Mutational analysis of a minibinder designed against ribosomal protein bL21

The starting design was a helical minibinder of 84 residues that could not be placed with confidence on its target, large ribosomal subunit protein bL21. All structures and outcomes were computed predictions, and nothing was measured in the laboratory.

Target sequence: MATYAIVKTGGKQYKVAAGDVVKVEKLDSEPGASVSLPVALVVDGANVTSKADDLAKVAVTAEVLEHTKGPKIRIHKFKNKTGYHKRQGHRQQLTVLKVTGIK

Starting design: SEFAERIEQMVEAFEELFEDGELEYEILIDIVIDQAEAINSAFAEEVRRVEEEEAEDDREQLIRMIRAIKRIREEMEEEEEEED

This is the structural model for those sequences.
């Protein structure tokens, strides 16, 4: 059964299903902690749940696996000591979650 | 009739989502396309076996819905131009 949800965290939206490992914007929760993610949409096969009253009955739970950094992102800055003709590397702070269930 | 009901449910759900503006349009469009393909695939054999015009109408409606959703995406992109 292919049930998934769209969750919102850190100002971004993610498509998740039970058992998925996803990387999201950094969360304050520690590795091993269980977190609940706000649900914006649930899709169960051809059935879509989008109404707030129905979504209130749905919970997406996940376990924090680790905190990590994303791929290098280029940032263009003029005031770095290395000069402004090169882009400064930046790595987004991420939290790795394992989705434990969509109820 | 089940095919038509599923299409109608999908249209209603996504119309509300587009009106709410809660989700990014790229995510909504991807989900709608996935849903349309899932509905089409789930009923593809039944549609092929049904000789009646009703099944052909349902499939045509699905195609029209996909086209309408692509137009909504284009309208959201044109919204930037109208602000100028």

Each variant was made from, and compared with, the best design up to that point, called the template. All mutations were in the binder.

Glu22Gln/Ile31Gln lowered predicted affinity relative to the starting design. It removed a charge from a loop and made a hydrophobic position in helix 2 polar. Neither design had a reliable placement, so contacts could not explain the decline.

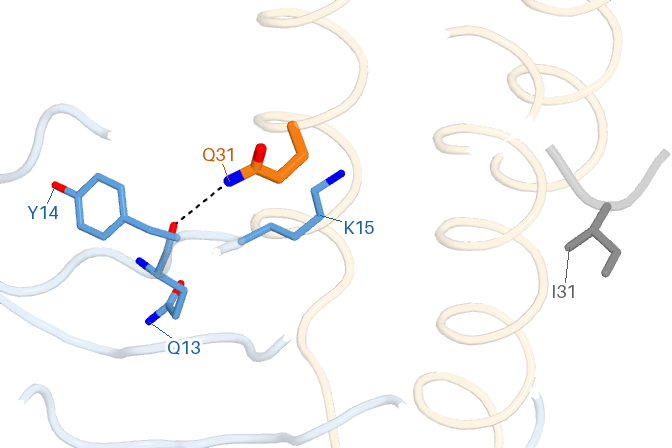
Ile31Gln near target Gln13, Tyr14 and Lys15, with the old binder laid onto the new pose, the old side chain in gray, the new one in orange and target residues in blue. Throughout, dashed lines are the polar contacts of just the one model drawn; only those that persist from model to model count as bonds in the text.

Gln9Leu/Leu23Met impaired modelled binding. Helix 1 gained a hydrophobic side chain, and a branched loop residue became longer and more flexible. The binding geometry remained uncertain, and the starting design stayed as the template.

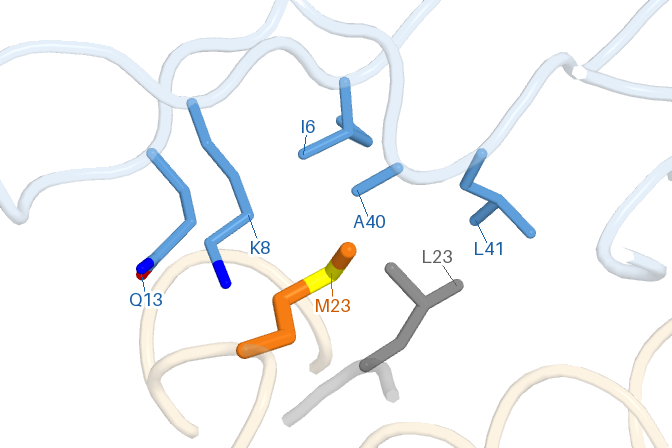
Leu23Met with target Ile6, Lys8, Gln13, Ala40 and Leu41.

Leu23Ile was predicted to stabilize the complex and became the template. The binder now adopted a well-defined position, with loop residue Ile23 resting against Ala40 in a target strand. Isoleucine is the same size as leucine but branches closer to the backbone, which suggested that shape or local rigidity mattered here.

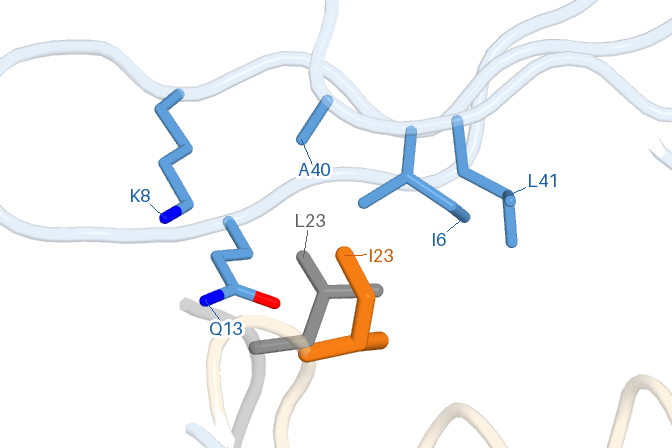
Leu23Ile with target Ile6, Lys8, Gln13, Ala40 and Leu41.

For Ile27Ser/Gln35Tyr, predicted affinity fell far below that of the template. In helix 2, Ile27 had lain against target Ile6 and Gln13, while Gln35 had hydrogen-bonded to the backbone of target Gly45 and contacted target Ala46 and Val48. The variant could not be placed reliably. Lost hydrophobic surface at 27 or added bulk at 35 may have been responsible.

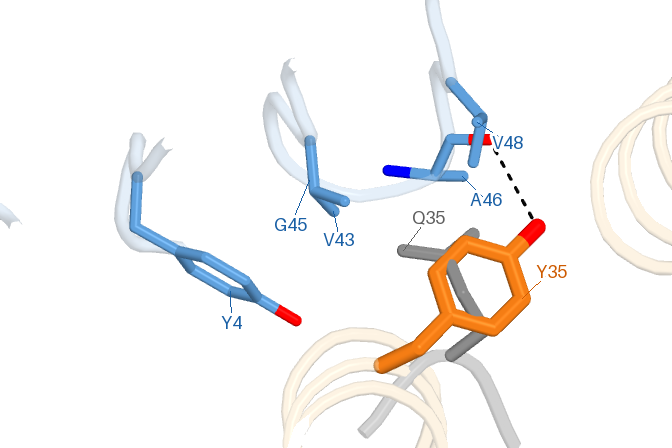
Gln35Tyr with target Tyr4, Val43, Gly45, Ala46 and Val48.

Ile29Val/Gln35Pro severely impaired modelled binding and left the binder's position uncertain. Ile29 had made no consistent target contact, whereas Gln35 had engaged the target loop at Gly45 and Ala46. Proline lacks the backbone hydrogen-bond donor that a helix uses, so distortion of helix 2 was a plausible but unproven cause.

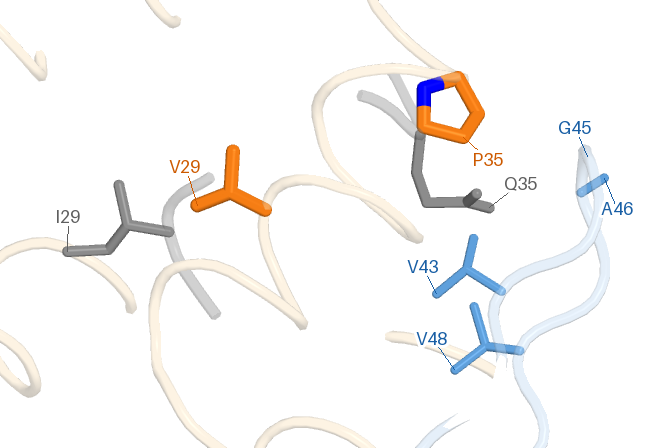
Gln35Pro and Ile29Val, laid onto the template's pose, with target Val43, Gly45, Ala46 and Val48.

Ala13Ile/Ile27Phe stabilized the predicted complex, and both mutations were carried forward. In helix 1, Ala13 had only grazed target Val48, whereas Ile13 packed against it. Phe27 kept the contacts with target Ile6 and Gln13 and reached along the strand to Tyr14 and Lys15. Both larger side chains probably buried more surface, but their contributions were not separated.

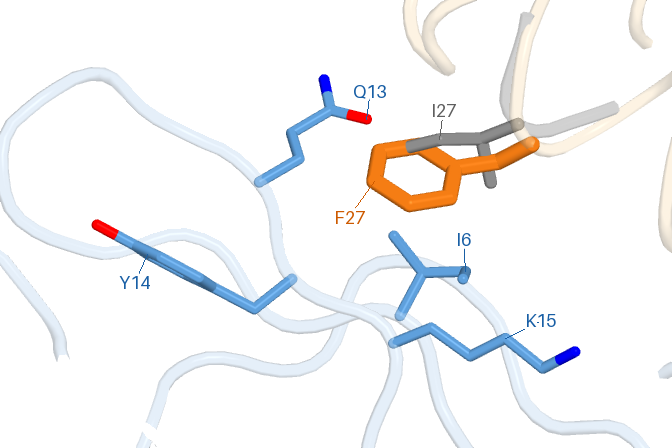
Ile27Phe with target Ile6, Gln13, Tyr14 and Lys15.

Glu16Thr/Glu24Met/Phe27Leu/Gln35Phe reduced predicted affinity and was discarded. Thr16 lost the salt bridge to target Lys51, and Leu27 no longer reached target Tyr14 or Lys15. Phe35 retained only target Ala46, while Met24 preserved the contacts with target Gln13. New packing of binder Met10 on target Val48, and of binder Ala38 on target Gly45 and Ala46, apparently did not compensate.

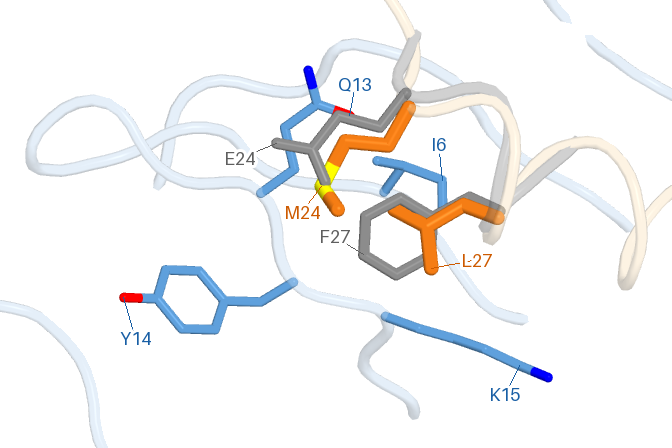
Phe27Leu and Glu24Met with target Ile6, Gln13, Tyr14 and Lys15.

Ile31Val left modelled binding essentially unaltered, and the template was kept. Ile31 in helix 2 had contacted target Tyr4, Ile6 and Val43. Valine, one carbon smaller, gave up only Ile6, suggesting that this hydrophobic patch tolerated a slightly shorter side chain with similar branching.

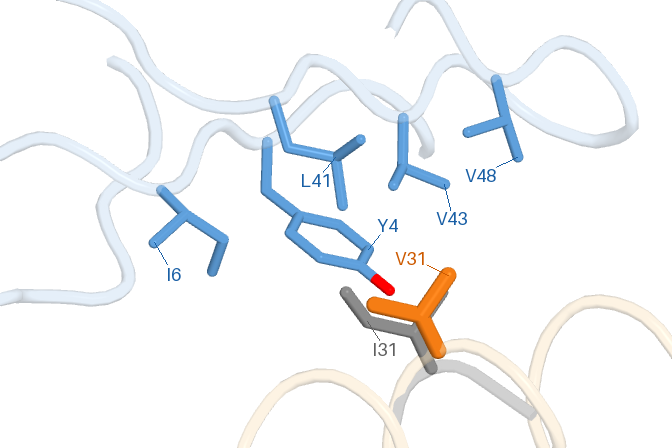
Ile31Val with target Tyr4, Ile6, Leu41, Val43 and Val48.

Ile31Asn was predicted to destabilize the complex greatly, and no reliable binding geometry remained. Position 31 had faced target Tyr4, Ile6 and Val43, a largely nonpolar surface where an amide would shed water and find few hydrogen-bond partners. The contrast with the similarly sized valine pointed to polarity as the problem.

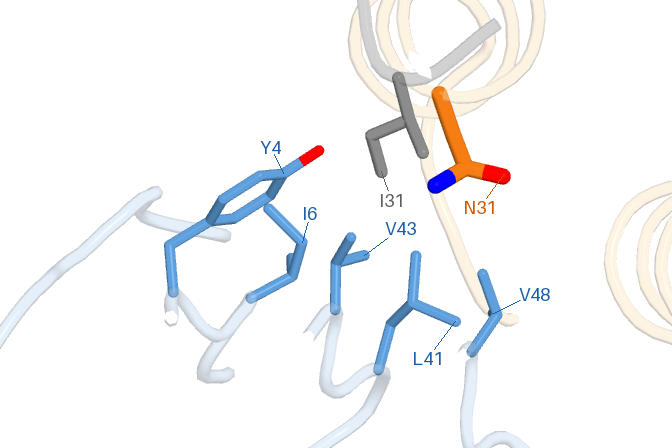
Ile31Asn with target Tyr4, Ile6, Leu41, Val43 and Val48.

For Glu24Asp, predicted affinity stayed about level with the template, which was retained. This loop position kept its packing and backbone hydrogen bond with target Gln13, and aspartate added another hydrogen bond to the same residue. The extra bond brought no evident benefit, perhaps because water competed for the same groups.

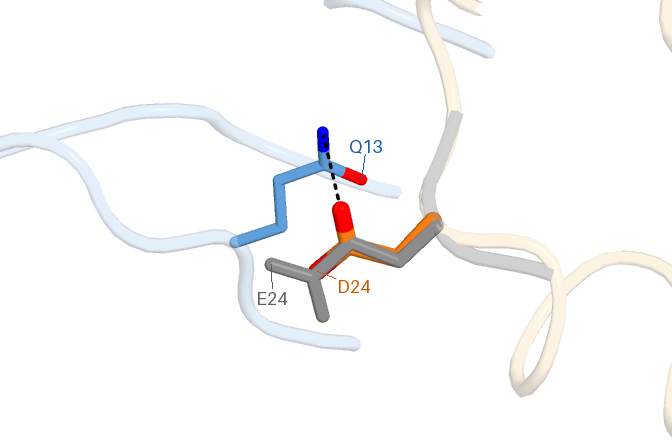
Glu24Asp with target Gln13.

Glu80Asp made no appreciable difference to modelled binding and was not adopted. The mutation conserved the charge at a position in helix 4 where neither side chain consistently met the target.

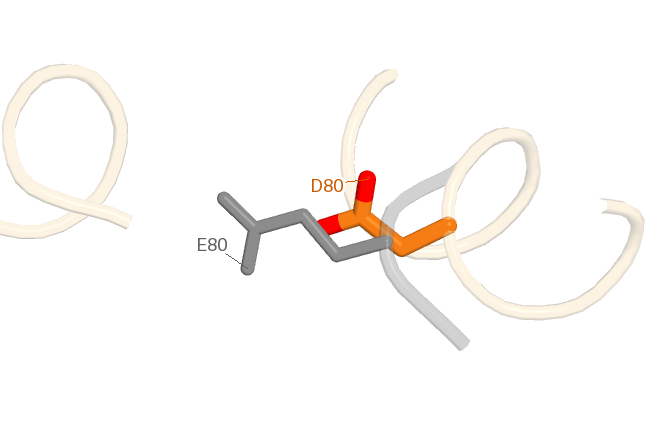
Glu80Asp, with no target residue close enough to be drawn.

Glu16Leu/Phe27Ser strongly destabilized the predicted complex, and the binder lost its defined placement. The pair removed both the carboxylate that had paired with target Lys51 and the ring that had covered target Ile6, Gln13, Tyr14 and Lys15. This echoed the earlier variant with Ser27, although neither tested serine alone.

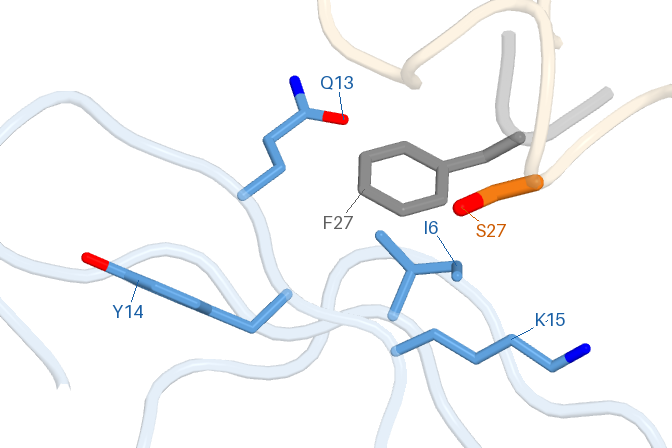
Phe27Ser, laid onto the template's pose, with target Ile6, Gln13, Tyr14 and Lys15.

Glu24Asp/Phe27Tyr/Asp34Asn/Gln35Lys caused a large decline in predicted affinity and gave no trustworthy placement. Glu24Asp had been neutral alone, making the others likelier causes. They added a hydroxyl to the ring facing target Ile6, neutralized the aspartate that had hydrogen-bonded to target Tyr4, and introduced a positive charge beside target Ala46 and Val48.

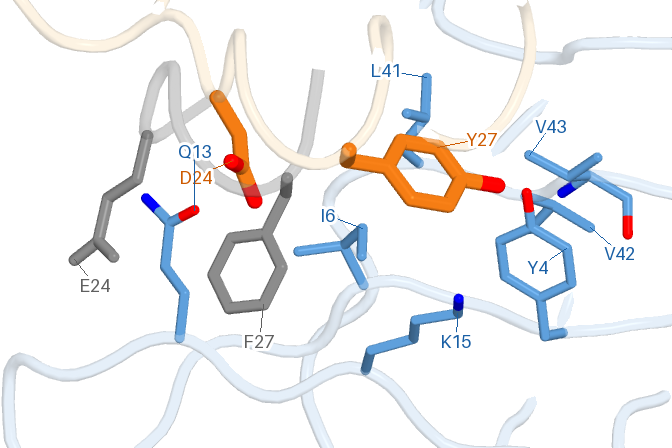
Phe27Tyr and Glu24Asp, laid onto the template's pose, with target residues including Tyr4, Ile6, Gln13 and Lys15.

With Arg6Gln, modelled binding was about the same, and the template stood. Arg6 in helix 1 had only brushed target Ala46, and glutamine made no persistent contact, so there was probably little to lose.

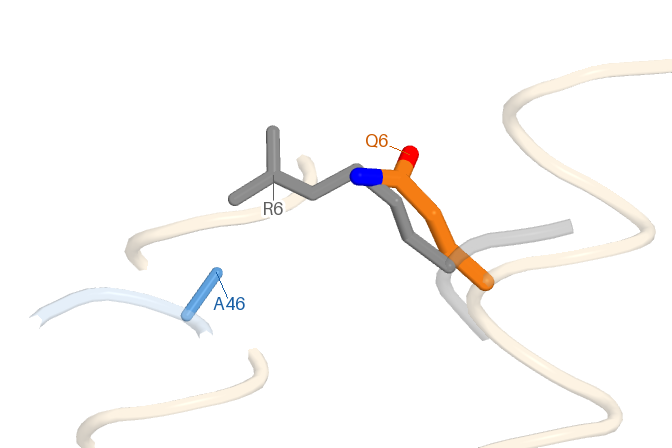
Arg6Gln with target Ala46.

Gln35Thr was predicted to stabilize the complex and was carried forward. Threonine stayed against target Ala46 but gave up the hydrogen bond to target Gly45 and the contact with target Val48. Further along helix 2, binder Ala38 now met target Gly45 and Ala46, and binder Ile39 also reached Ala46. The shorter side chain may have let the helix settle against this target loop, outweighing the lost bond.

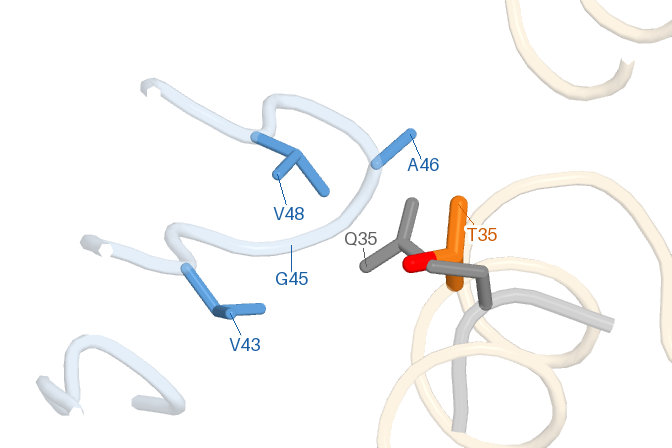
Gln35Thr with target Val43, Gly45, Ala46 and Val48.

Phe14Met/Glu24Tyr/Thr35Asn/Ala38Asn lowered predicted affinity and was not kept. Tyr24 added contacts with target Lys12 and Gln13, Asn35 hydrogen-bonded to the backbone of target Gly45 and Ala46, and binder Asp30 formed a salt bridge with target Lys15. However, Met14 lost a marginal contact with target Val48, and Asn38 left the target loop for target Met1. Binder Ile31 also lost its packing against target Tyr4 and Ile6, as did binder Asp34 against Tyr4. The new polar interactions seemed a poor exchange for that packing.

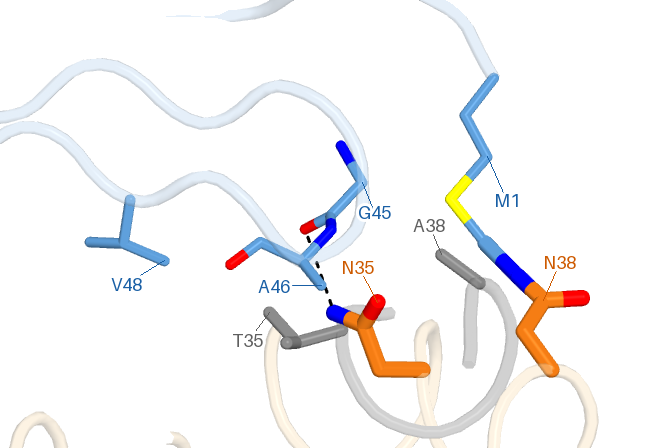
Thr35Asn and Ala38Asn with target Met1, Gly45, Ala46 and Val48.

Asp30Met/Glu37Ala/Gln61Arg improved modelled binding and became the template. In helix 2, Asp30 had scarcely reached target Tyr4 and Lys15, whereas Met30 packed against both, as suits a flexible nonpolar chain beside an aromatic ring and the aliphatic part of a lysine. Binder Glu22 also gained a backbone hydrogen bond to target Lys8. Positions 37 and 61 had no regular target contact before or after, so Met30 was the most plausible contributor, though it was never tested alone.

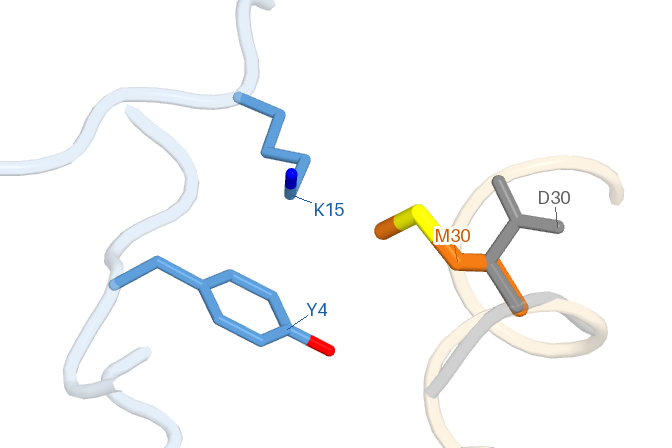
Asp30Met with target Tyr4 and Lys15.

Arg6Leu/Glu16Gln/Ile31Leu greatly destabilized the predicted complex. Leu6 lost a glancing contact with target Ala46, and neutral Gln16 could not keep the salt bridge to target Lys51. Leu31 retained target Val43 but exchanged target Tyr4 and Ile6 for Val48. Binder Met30 also left target Tyr4, and binder Thr35 and Ile39 left target Ala46. These losses suggested a shift of helix 2, which could not be assigned to one mutation.

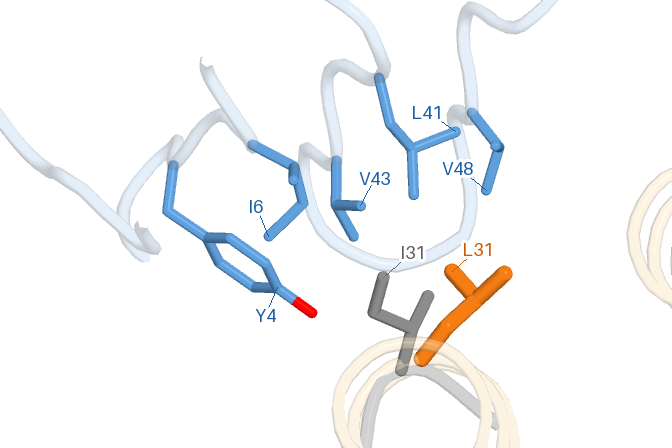
Ile31Leu with target Tyr4, Ile6, Leu41, Val43 and Val48.

Arg6Gln/Val11Ile/Glu53Arg/Glu81Ala raised predicted affinity, and all four mutations were kept. Gln6 only skimmed target Ala46, as arginine had, and this mutation had been neutral alone in an earlier template. Positions 11 in helix 1, 53 in a loop and 81 in helix 4 made no consistent target contact in either design. The contacts did not explain the gain.

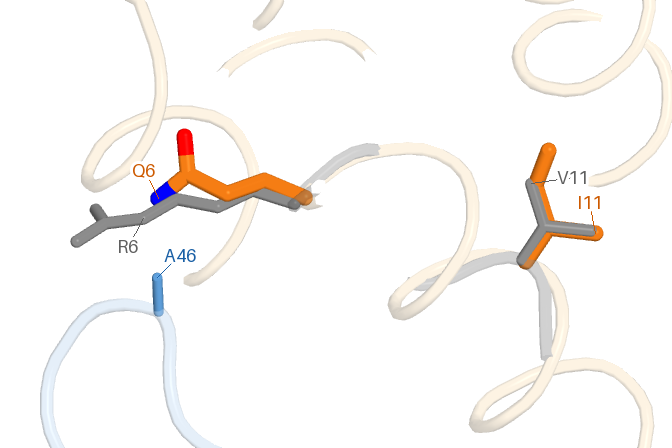
Arg6Gln and Val11Ile with target Ala46.

This variant was the best design overall, with a confidently modelled interface and far better predicted binding than the starting design. It carried Arg6Gln, Val11Ile, Ala13Ile, Leu23Ile, Ile27Phe, Asp30Met, Gln35Thr, Glu37Ala, Glu53Arg, Gln61Arg and Glu81Ala.

Final design: SEFAEQIEQMIEIFEELFEDGEIEYEFLIMIVIDTAAAINSAFAEEVRRVEEREAEDDRERLIRMIRAIKRIREEMEEEEAEED

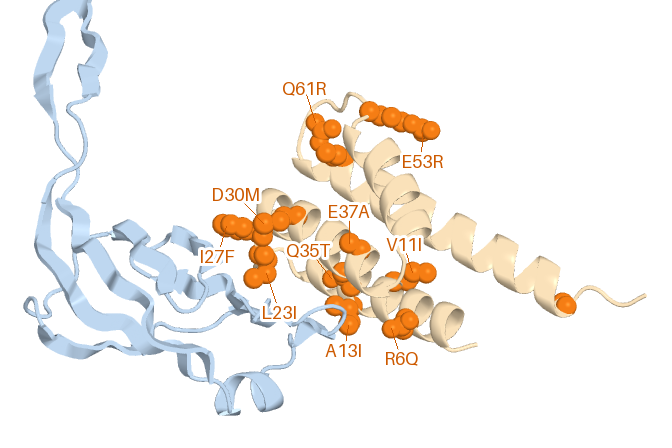
The final complex, with the target in pale blue, the binder in pale orange and side chains that differ from the starting design as orange spheres.

The predictions favored a binder that covered the target's strands with well-fitted hydrophobic side chains. In helix 2, this meant phenylalanine at 27 across target Ile6 and Gln13 to Lys15, methionine at 30 against target Tyr4 and Lys15, and isoleucine or valine at 31 against target Tyr4 and Val43. Isoleucine was preferred at loop position 23, on target Ala40. From helix 1, Ile13 covered target Val48, and Leu17 met target Leu41 and Ser50. Beside the target loop at Gly45 and Ala46, a compact threonine was favored at 35, accompanied by binder Ala38 and Ile39.

Polar contacts bordered this surface. Binder Glu16 and Glu22 formed salt bridges with target Lys51 and Lys8, respectively, and binder Asp34 hydrogen-bonded to target Tyr4. Loop positions 22 and 24 made backbone hydrogen bonds to target Gln13, and either acidic residue served at 24. The predictions most directly disfavored a polar residue at 31. On the weaker evidence of combined mutations, they also argued against removing the charge at 16, shrinking or adding polarity to the side chain at 27, placing leucine at 31, putting proline or a bulky residue at 35, and gaining hydrogen bonds at the expense of hydrophobic packing.